The target was an EthD domain-containing protein.

Target sequence: MTEILLLVRSAAASPEVEDEYNAWYDEVHVPQILERVPGVTSARRYRLADAQLTPADKLPVAYLAEYRIETDDPAASAAALGAALTDGTLDMSRTIARPEILFYRPV

Starting minibinder: MTEEQTEELFKVIARLRFVAPEEYDGILDELVDLVEEYGGDPKDAYEELESRAVEYFGPDNEDLKSALNVFREYLKKQ

Co-folded model of the target and the binder:
């Protein structure tokens, strides 16, 4: 059993839906992932801070979701998330633009 | 289609956007346009979306099958 990190970078589909995107993310998406995706033990969301070393025009999308997952099969954990995203396990929203989804393992 | 039915159909596309490679974004945007322009029966809208999506993703794509099935099950409960 090991702990892996799931990092999801995203933004709202447009400025007009940003409040709805954040409400869905905080009130629906994160709780469902914690409840329904096997092994997820913690979740936290972040937004880009004002203080940066990267130039403004090279900054990534504004929001980051951080999940910790306890697993003895990281490939199975990733597959479980992929299935949950498409099979109705998680209630999705059109207010999110394409996210970047990456899994990190301990060094 | 009702507003609720339209939103449930848009969710098919949203689910695919989470799992499909980025090069499919143009295709997914075309599917959004199809749903936005469709004013008819939700079964007919679904069938047109399914036909276009199968053409783009292939009939054996498991993520597509899963996302389409969610909407199909929604319609059974109507």
């Amino acid at each position: 059993m090991t702990e892996i990190l799931l990092l999801v970078r995203s933004a709202a589909a447009s400025p007009e839906v940003e409040d709805e995107y954040n409400a869905w993310y905080d009130e629906v998406h994160v709780p469902q992932i914690l409840e329904r995706v096997p092994g997820v033990t913690s979740a936290r969301r972040y937004r880009l801070a004002d203080a940066q070393l990267t130039p403004a025009d090279k900054l990534p999308v504004a929001y980051l979701a951080e999940y910790r997952i306890e697993t003895d099969d990281p490939a199975a954990s990733a597959a479980a998330l992929g299935a949950a995203l498409t099979d109705g396990t998680l209630d999705m929203s059109r207010t999110i633009a394409r996210p970047e989804i990456l899994f990190y393992r301990p060094v | 289609m009702t507003e609720e039915q339209t939103e449930e159909l848009f969710k098919v596309i949203a689910r695919l956007r989470f799992v499909a490679p980025e090069e499919y974004d143009g295709i997914l945007d075309e599917l959004v346009d199809l749903v936005e322009e469709y004013g008819g029966d939700p079964k007919d809208a679904y069938e047109e979306l399914e036909s276009r999506a199968v053409e783009y993703f292939g009939p054996d794509n498991e993520d597509l099958k899963s996302a389409l099935n969610v909407f199909r099950e929604y319609l059974k409960k109507q």

No experiment stands behind what follows; the structures and binding outcomes are all predictions.

The first round tried Phe10→Asp/Arg15→Tyr/Asp63→Leu. On the binder's first helix, Phe10 lay against target Arg94, while Arg15 touched target Thr86 and Met92 and hydrogen-bonded to the backbone of Leu90. Binder Asp63, on the fourth helix, also met Thr86. The variant's predicted engagement with the target faded sharply. No reliable bound structure emerged. Disturbing three contact residues at once may have been too much, but their effects could not be separated.

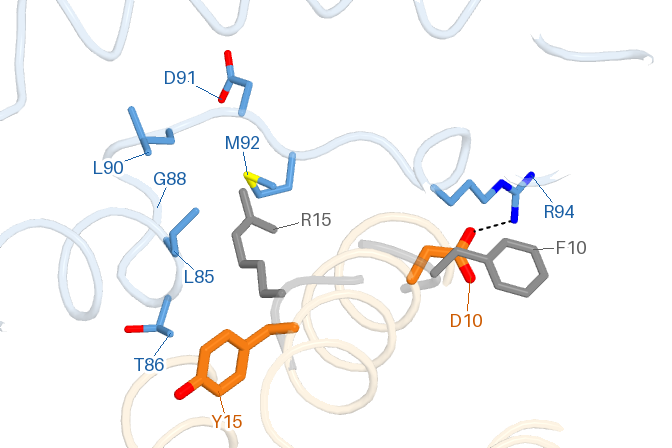
Arg15→Tyr and Phe10→Asp, with old side chains in gray, new ones in orange, and target residues including Thr86, Leu90, Met92 and Arg94 in blue. Throughout, dashed lines are the polar contacts of just the one model drawn; the description keeps to bonds found in a majority of the models.

Back on the starting design came Phe10→Leu/Ala20→Ser/Tyr46→Phe. Phe10 rested on target Arg94, and Ala20, in the loop after the first helix, hydrogen-bonded through its backbone to target Arg98. Tyr46, on the third helix, had no lasting contact. Once these mutations were in the sequence, computed affinity was far lower. The binder could not be placed with confidence, leaving no contacts to point to a cause.

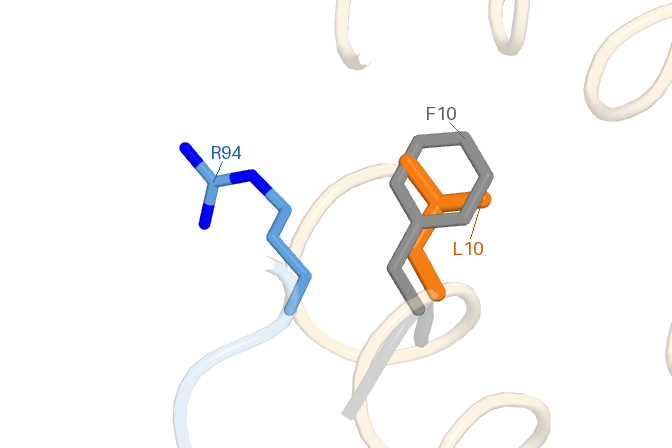
Phe10→Leu beside target Arg94.

The next round took Ala20→Ser alone, at the loop position whose backbone bonded to target Arg98. This variant was predicted to be a much weaker binder than the current lead, still the starting design. It had no dependable binding arrangement. Serine adds only a hydroxyl, so the loop may be very sensitive to local geometry. This mutation could have been enough to explain the previous round.

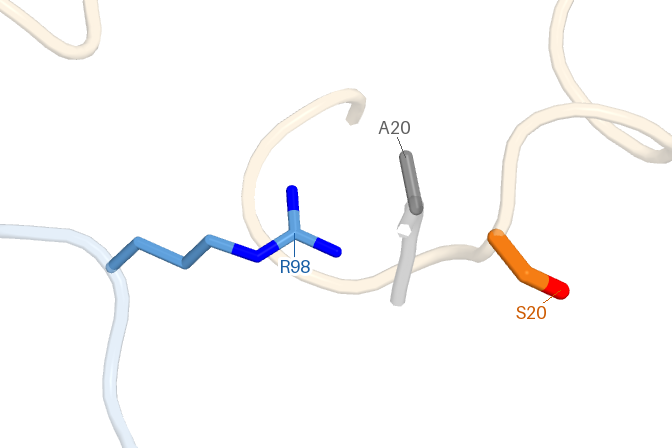
Ala20→Ser beside target Arg98.

Then came Ala14→Glu/Val19→Leu/Ala20→Asp. On the first helix, Ala14 grazed target Ser93 and Arg94, and Val19 sat against target Leu85 and Thr86; Ala20 held its bond to Arg98. Predicted binding after these mutations: greatly reduced. No convincing complex formed in the model. With even serine poorly tolerated at position 20, aspartate was a plausible suspect, though the other two mutations were never tested alone.

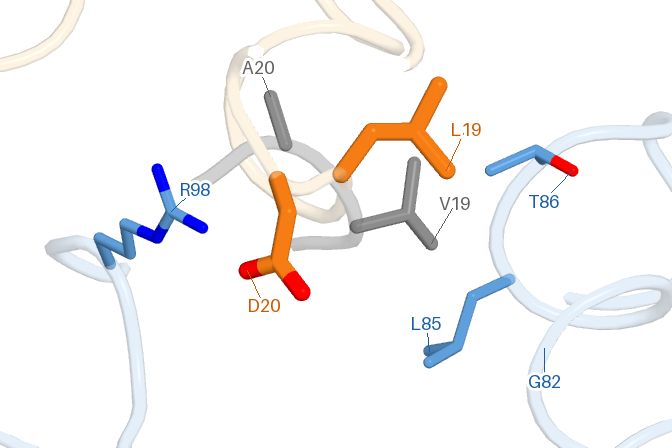
Val19→Leu and Ala20→Asp with target Gly82, Leu85, Thr86 and Arg98.

Arg17→Lys changed a first-helix residue that leaned on target Arg98 and made a backbone hydrogen bond to it. With this mutation, modelled binding weakened. Lysine kept both interactions, touched target Ala97 and added a hydrogen bond to the backbone of target Ile96. Those contacts did not explain the decline, a reminder that an extra hydrogen bond need not improve a design.

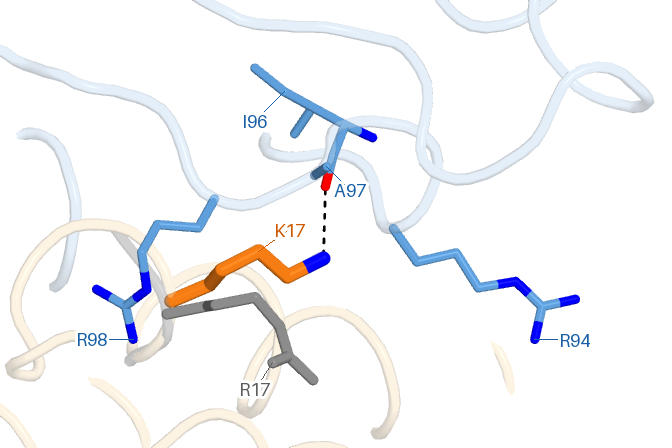
Arg17→Lys with target Arg94, Ile96, Ala97 and Arg98.

Next door on that helix was Phe18→Met. The phenylalanine ring covered a hydrophobic patch on the target, made of Leu85, Met92, Ile96, Pro99 and Ile101. Binding-wise, the variant was predicted to be greatly improved, and it became the current lead. Methionine reached all of those residues except Ile101. Binder Glu22 gained a salt bridge to target Arg98, while binder Arg17, Ala20 and Pro21 lost their backbone hydrogen bonds to it. A flexible, unbranched side chain probably fitted the patch more comfortably than a rigid ring.

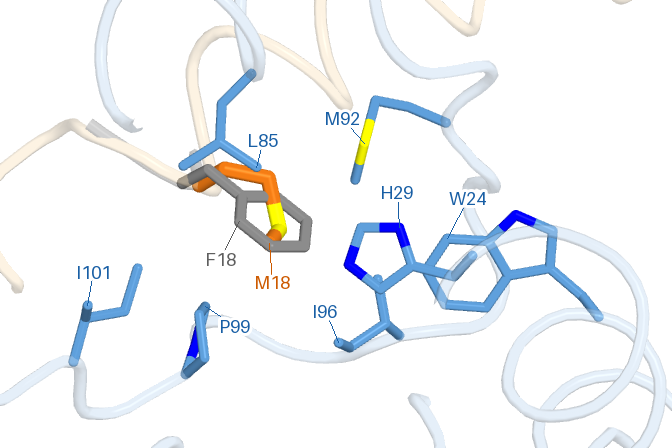
Phe18→Met among target residues including Leu85, Met92, Ile96, Pro99 and Ile101.

With Met18 carried forward, the next round added Ala14→Glu/Arg15→Lys/Pro21→Asp. Ala14 now rested against target Arg94, Arg15 still engaged target Thr86, Leu90 and Met92, and Pro21, in the loop, just brushed target Arg98. Engagement with the target was expected to fall steeply. The bound arrangement was too uncertain to read. Lysine preserves arginine's charge but not its hydrogen-bonding geometry, which might have mattered, as might either new acid.

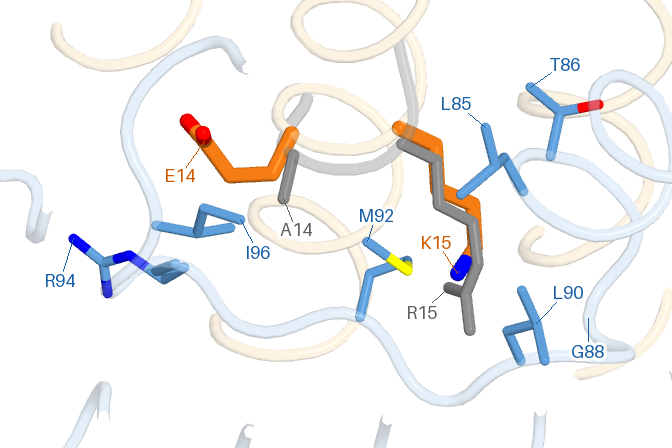
Arg15→Lys and Ala14→Glu near target Thr86, Leu90, Met92 and Arg94.

Over on the fourth helix, Ser66→Ala removed the hydroxyl from a residue touching target Thr86 and Asp87. Once it was in the sequence, predicted affinity was much lower, and the current lead stayed. Alanine touched the same two residues, so the contacts offered no explanation.

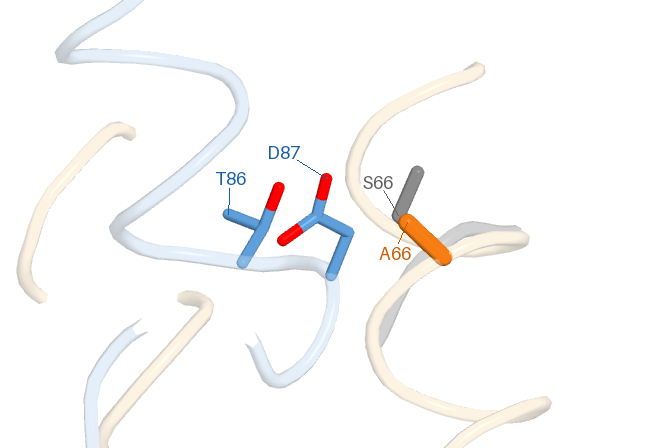
Ser66→Ala beside target Thr86 and Asp87.

The following round tried Ile27→Ser/Tyr46→Phe/Ser66→Ala. Ser66 lay against target Thr86 and Asp87, whereas Ile27 on the second helix and Tyr46 on the third made no consistent contact with the target. This variant was computed to be a stronger binder than the current lead, and all three mutations were carried forward. Ala66 kept serine's neighbours, and Ser27 and Phe46 gained no steady partners. Since Ser66→Ala alone had fared so poorly, one or both companions presumably acted indirectly, perhaps through the packing of the binder's helices. The interface contacts did not show how.

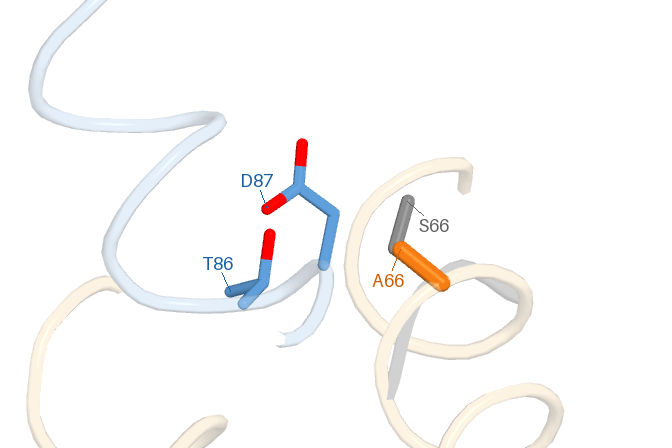
Ser66→Ala, one of this round's mutations, with target Thr86 and Asp87.

On that background came Arg15→Met. The arginine lay across target Thr86 and Met92 and hydrogen-bonded to the backbone of Leu90. Modelled binding after the swap: sharply reduced. Methionine still touched Thr86 and Met92, but the hydrogen bond was gone. Binder Ala66 also lost touch with target Thr86, and binder Val70 with target Gly88. Methionine can mimic arginine's nonpolar stem but not its charged, hydrogen-donating tip, and that tip seemed to help hold this stretch of the target against the binder.

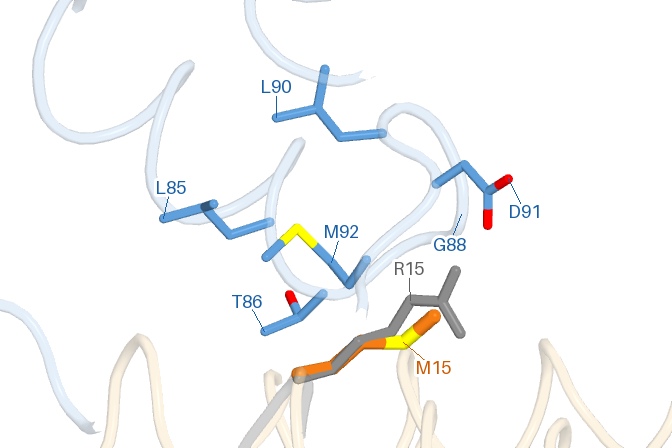
Arg15→Met near target Thr86, Gly88, Leu90 and Met92.

Ala14→Arg/Ala20→Gly/Glu22→Ser followed. In the current lead, Ala14 only skimmed target Ser93 and Arg94, Ala20 again had its backbone bond to target Arg98, and Glu22, on the second helix, lay against that same arginine. With these mutations, predicted binding weakened drastically. No trustworthy placement was found. Glycine may have loosened the loop, and adding a positive charge while removing a negative one near two target arginines could also have hurt.

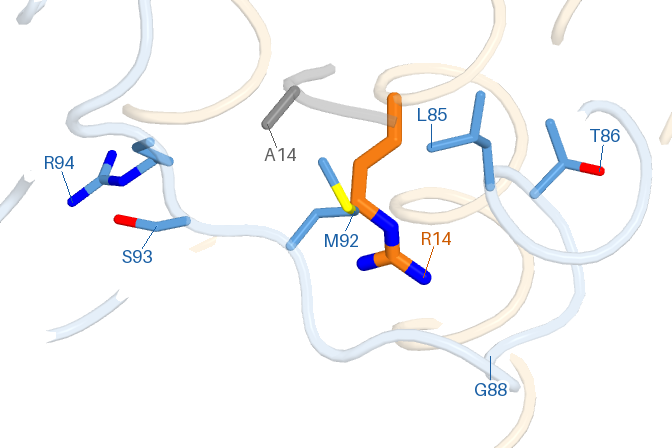
Ala14→Arg near target Met92, Ser93 and Arg94.

Met18→Phe put the original ring back where methionine contacted target Leu85, Met92, Ile96 and Pro99. Binding-wise, the modelled variant was impaired. Phenylalanine touched those same residues, and binder Lys11 picked up a contact with target Met92. Methionine had now been preferred in two backgrounds, apparently for how it fitted the patch rather than for which residues it reached.

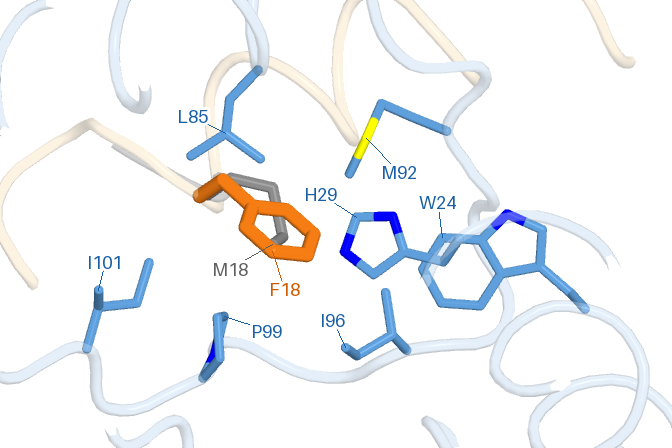
Met18→Phe among target residues including Leu85, Met92, Ile96 and Pro99.

Glu22→Asp shortened the acidic side chain that rested on target Arg98. The variant's predicted engagement remained about steady, and the current lead kept its glutamate. Aspartate still lay against Arg98. Elsewhere, binder Ala14 settled onto target Arg94, while binder Glu36 lost its salt bridge to that residue. Retaining a negative charge near Arg98 probably mattered more than the exact length of the side chain.

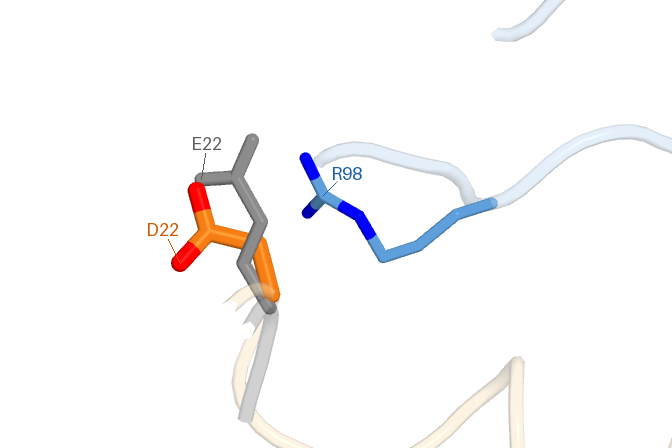
Glu22→Asp beside target Arg98.

Met18→Tyr/Ala20→Trp/Val70→Leu enlarged three side chains. Met18 occupied the target's hydrophobic patch, Ala20 bonded to target Arg98, and Val70, on the fourth helix, touched target Asp87 and Gly88. Once all three were changed, expected affinity was far lower. The modelling gave no credible complex. Crowding was a reasonable guess, but it could not be traced to any one position.

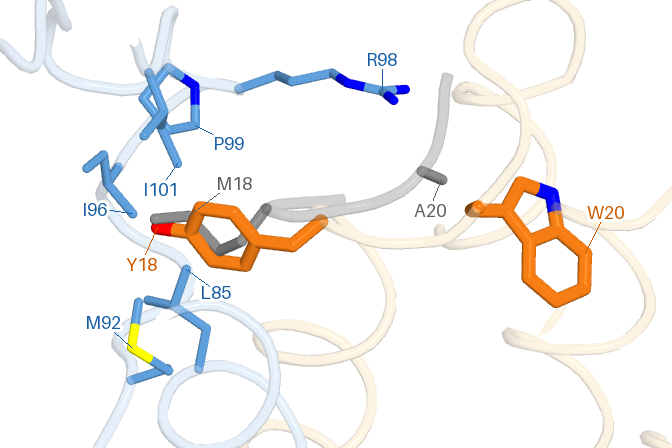
Met18→Tyr and Ala20→Trp near target Leu85, Met92, Ile96, Arg98 and Pro99.

Glu22→Tyr replaced the acid lying against target Arg98 with a neutral aromatic ring. This variant was predicted to be a far weaker binder than the current lead. Tyrosine still contacted Arg98, but the hydrogen bond between the backbones of binder Ala67 and target Thr86 disappeared. Set beside the aspartate result, this suggested that touching Arg98 was not enough: the lost charge, the added bulk or both probably counted against it.

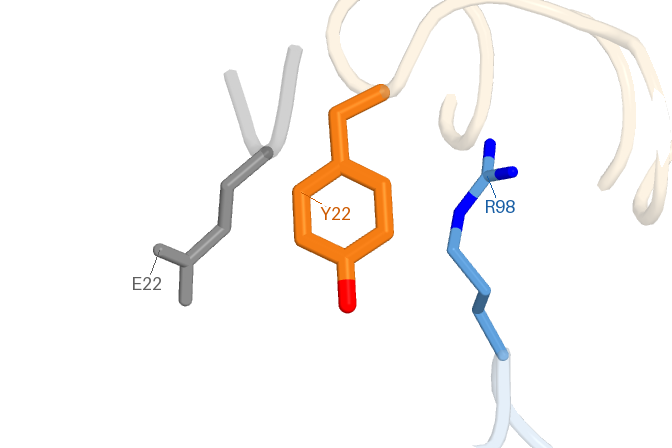
Glu22→Tyr beside target Arg98, with the old binder laid onto the new pose.

Ala20→Trp was then tried by itself, at the loop residue whose backbone met target Arg98. Computed binding after this mutation: severely reduced. Where the binder sat could not be established. Every variant that replaced Ala20 had shared that fate, although only serine and tryptophan were tested alone. Alanine may be small enough to fit here while restraining the backbone more than glycine can.

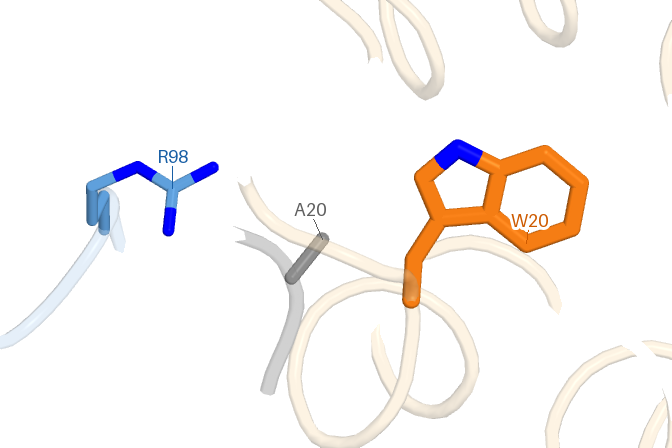
Ala20→Trp beside target Arg98, with the variant laid onto the earlier design's pose.

Another round combined Glu7→Lys/Arg17→Gly/Glu22→Ala. Glu7, on the first helix, formed a salt bridge with target Arg94. Arg17 and Glu22 both lay against target Arg98, and Arg17 also bonded to it through the backbone. With these mutations, modelled binding weakened greatly. Lys7 found no stable partner, Gly17 only grazed target Arg98 and Pro99, and Ala22 scarcely reached Arg98. Loosening the hold on both target arginines at once was the likely cost, though each mutation's share remained unknown.

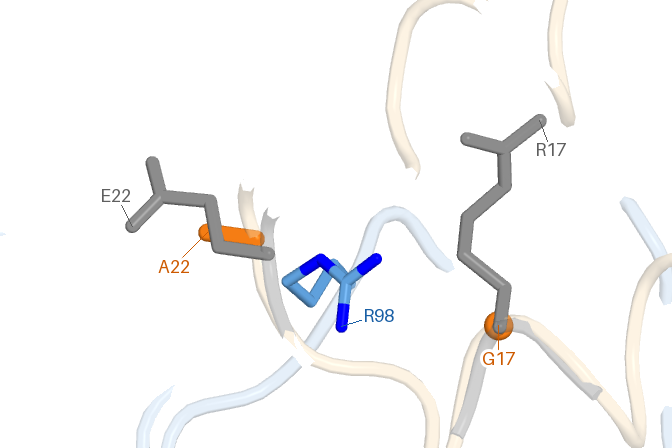
Arg17→Gly and Glu22→Ala beside target Arg98.

The best design overall carried Phe18→Met/Ile27→Ser/Tyr46→Phe/Ser66→Ala. It was predicted to bind far better than the starting design, with a confidently modelled interface.

Final sequence: MTEEQTEELFKVIARLRMVAPEEYDGSLDELVDLVEEYGGDPKDAFEELESRAVEYFGPDNEDLKAALNVFREYLKKQ

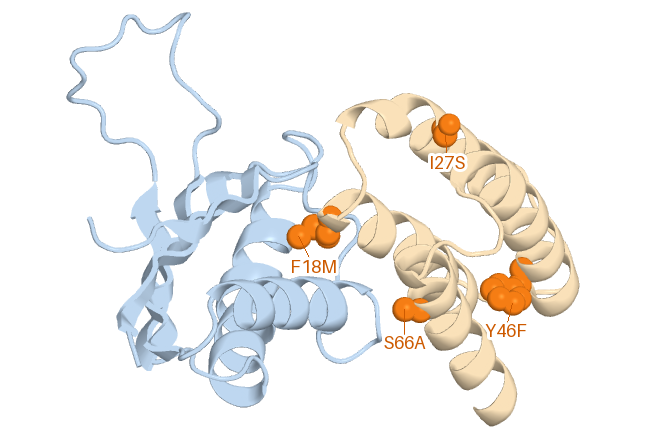
The whole final complex, with the target in pale blue, the binder in pale orange, and the side chains that differ from the start as orange spheres.

So what did this target want from a binder? The predictions favored a first helix offering nonpolar side chains: flexible methionine rather than phenylalanine at position 18, against target Leu85, Met92, Ile96 and Pro99, with Val19 alongside. They also favored arginine at binder position 15, able both to lie across target Thr86 and Met92 and to bond to the Leu90 backbone.

Around that centre, the preferred design matched the target's charges. Binder Glu7 and Glu36 paired with target Arg94, on which binder Phe10 also rested, and binder Lys11 paired with target Asp91. Target Arg98 was held by binder Asp25, by an acid of either length at position 22, and by the backbones of Arg17 and Ala20. The binder's fourth helix covered target Thr86 to Gly88 using Asp63, Ala66, Ala67 and Val70, although Ala66 was favored only in the company of Ser27 and Phe46.

The predictions argued most consistently against replacing Ala20. They also disfavored methionine at binder position 15, lysine at 17, tyrosine at 22, and stripping away the partners of both target arginines together.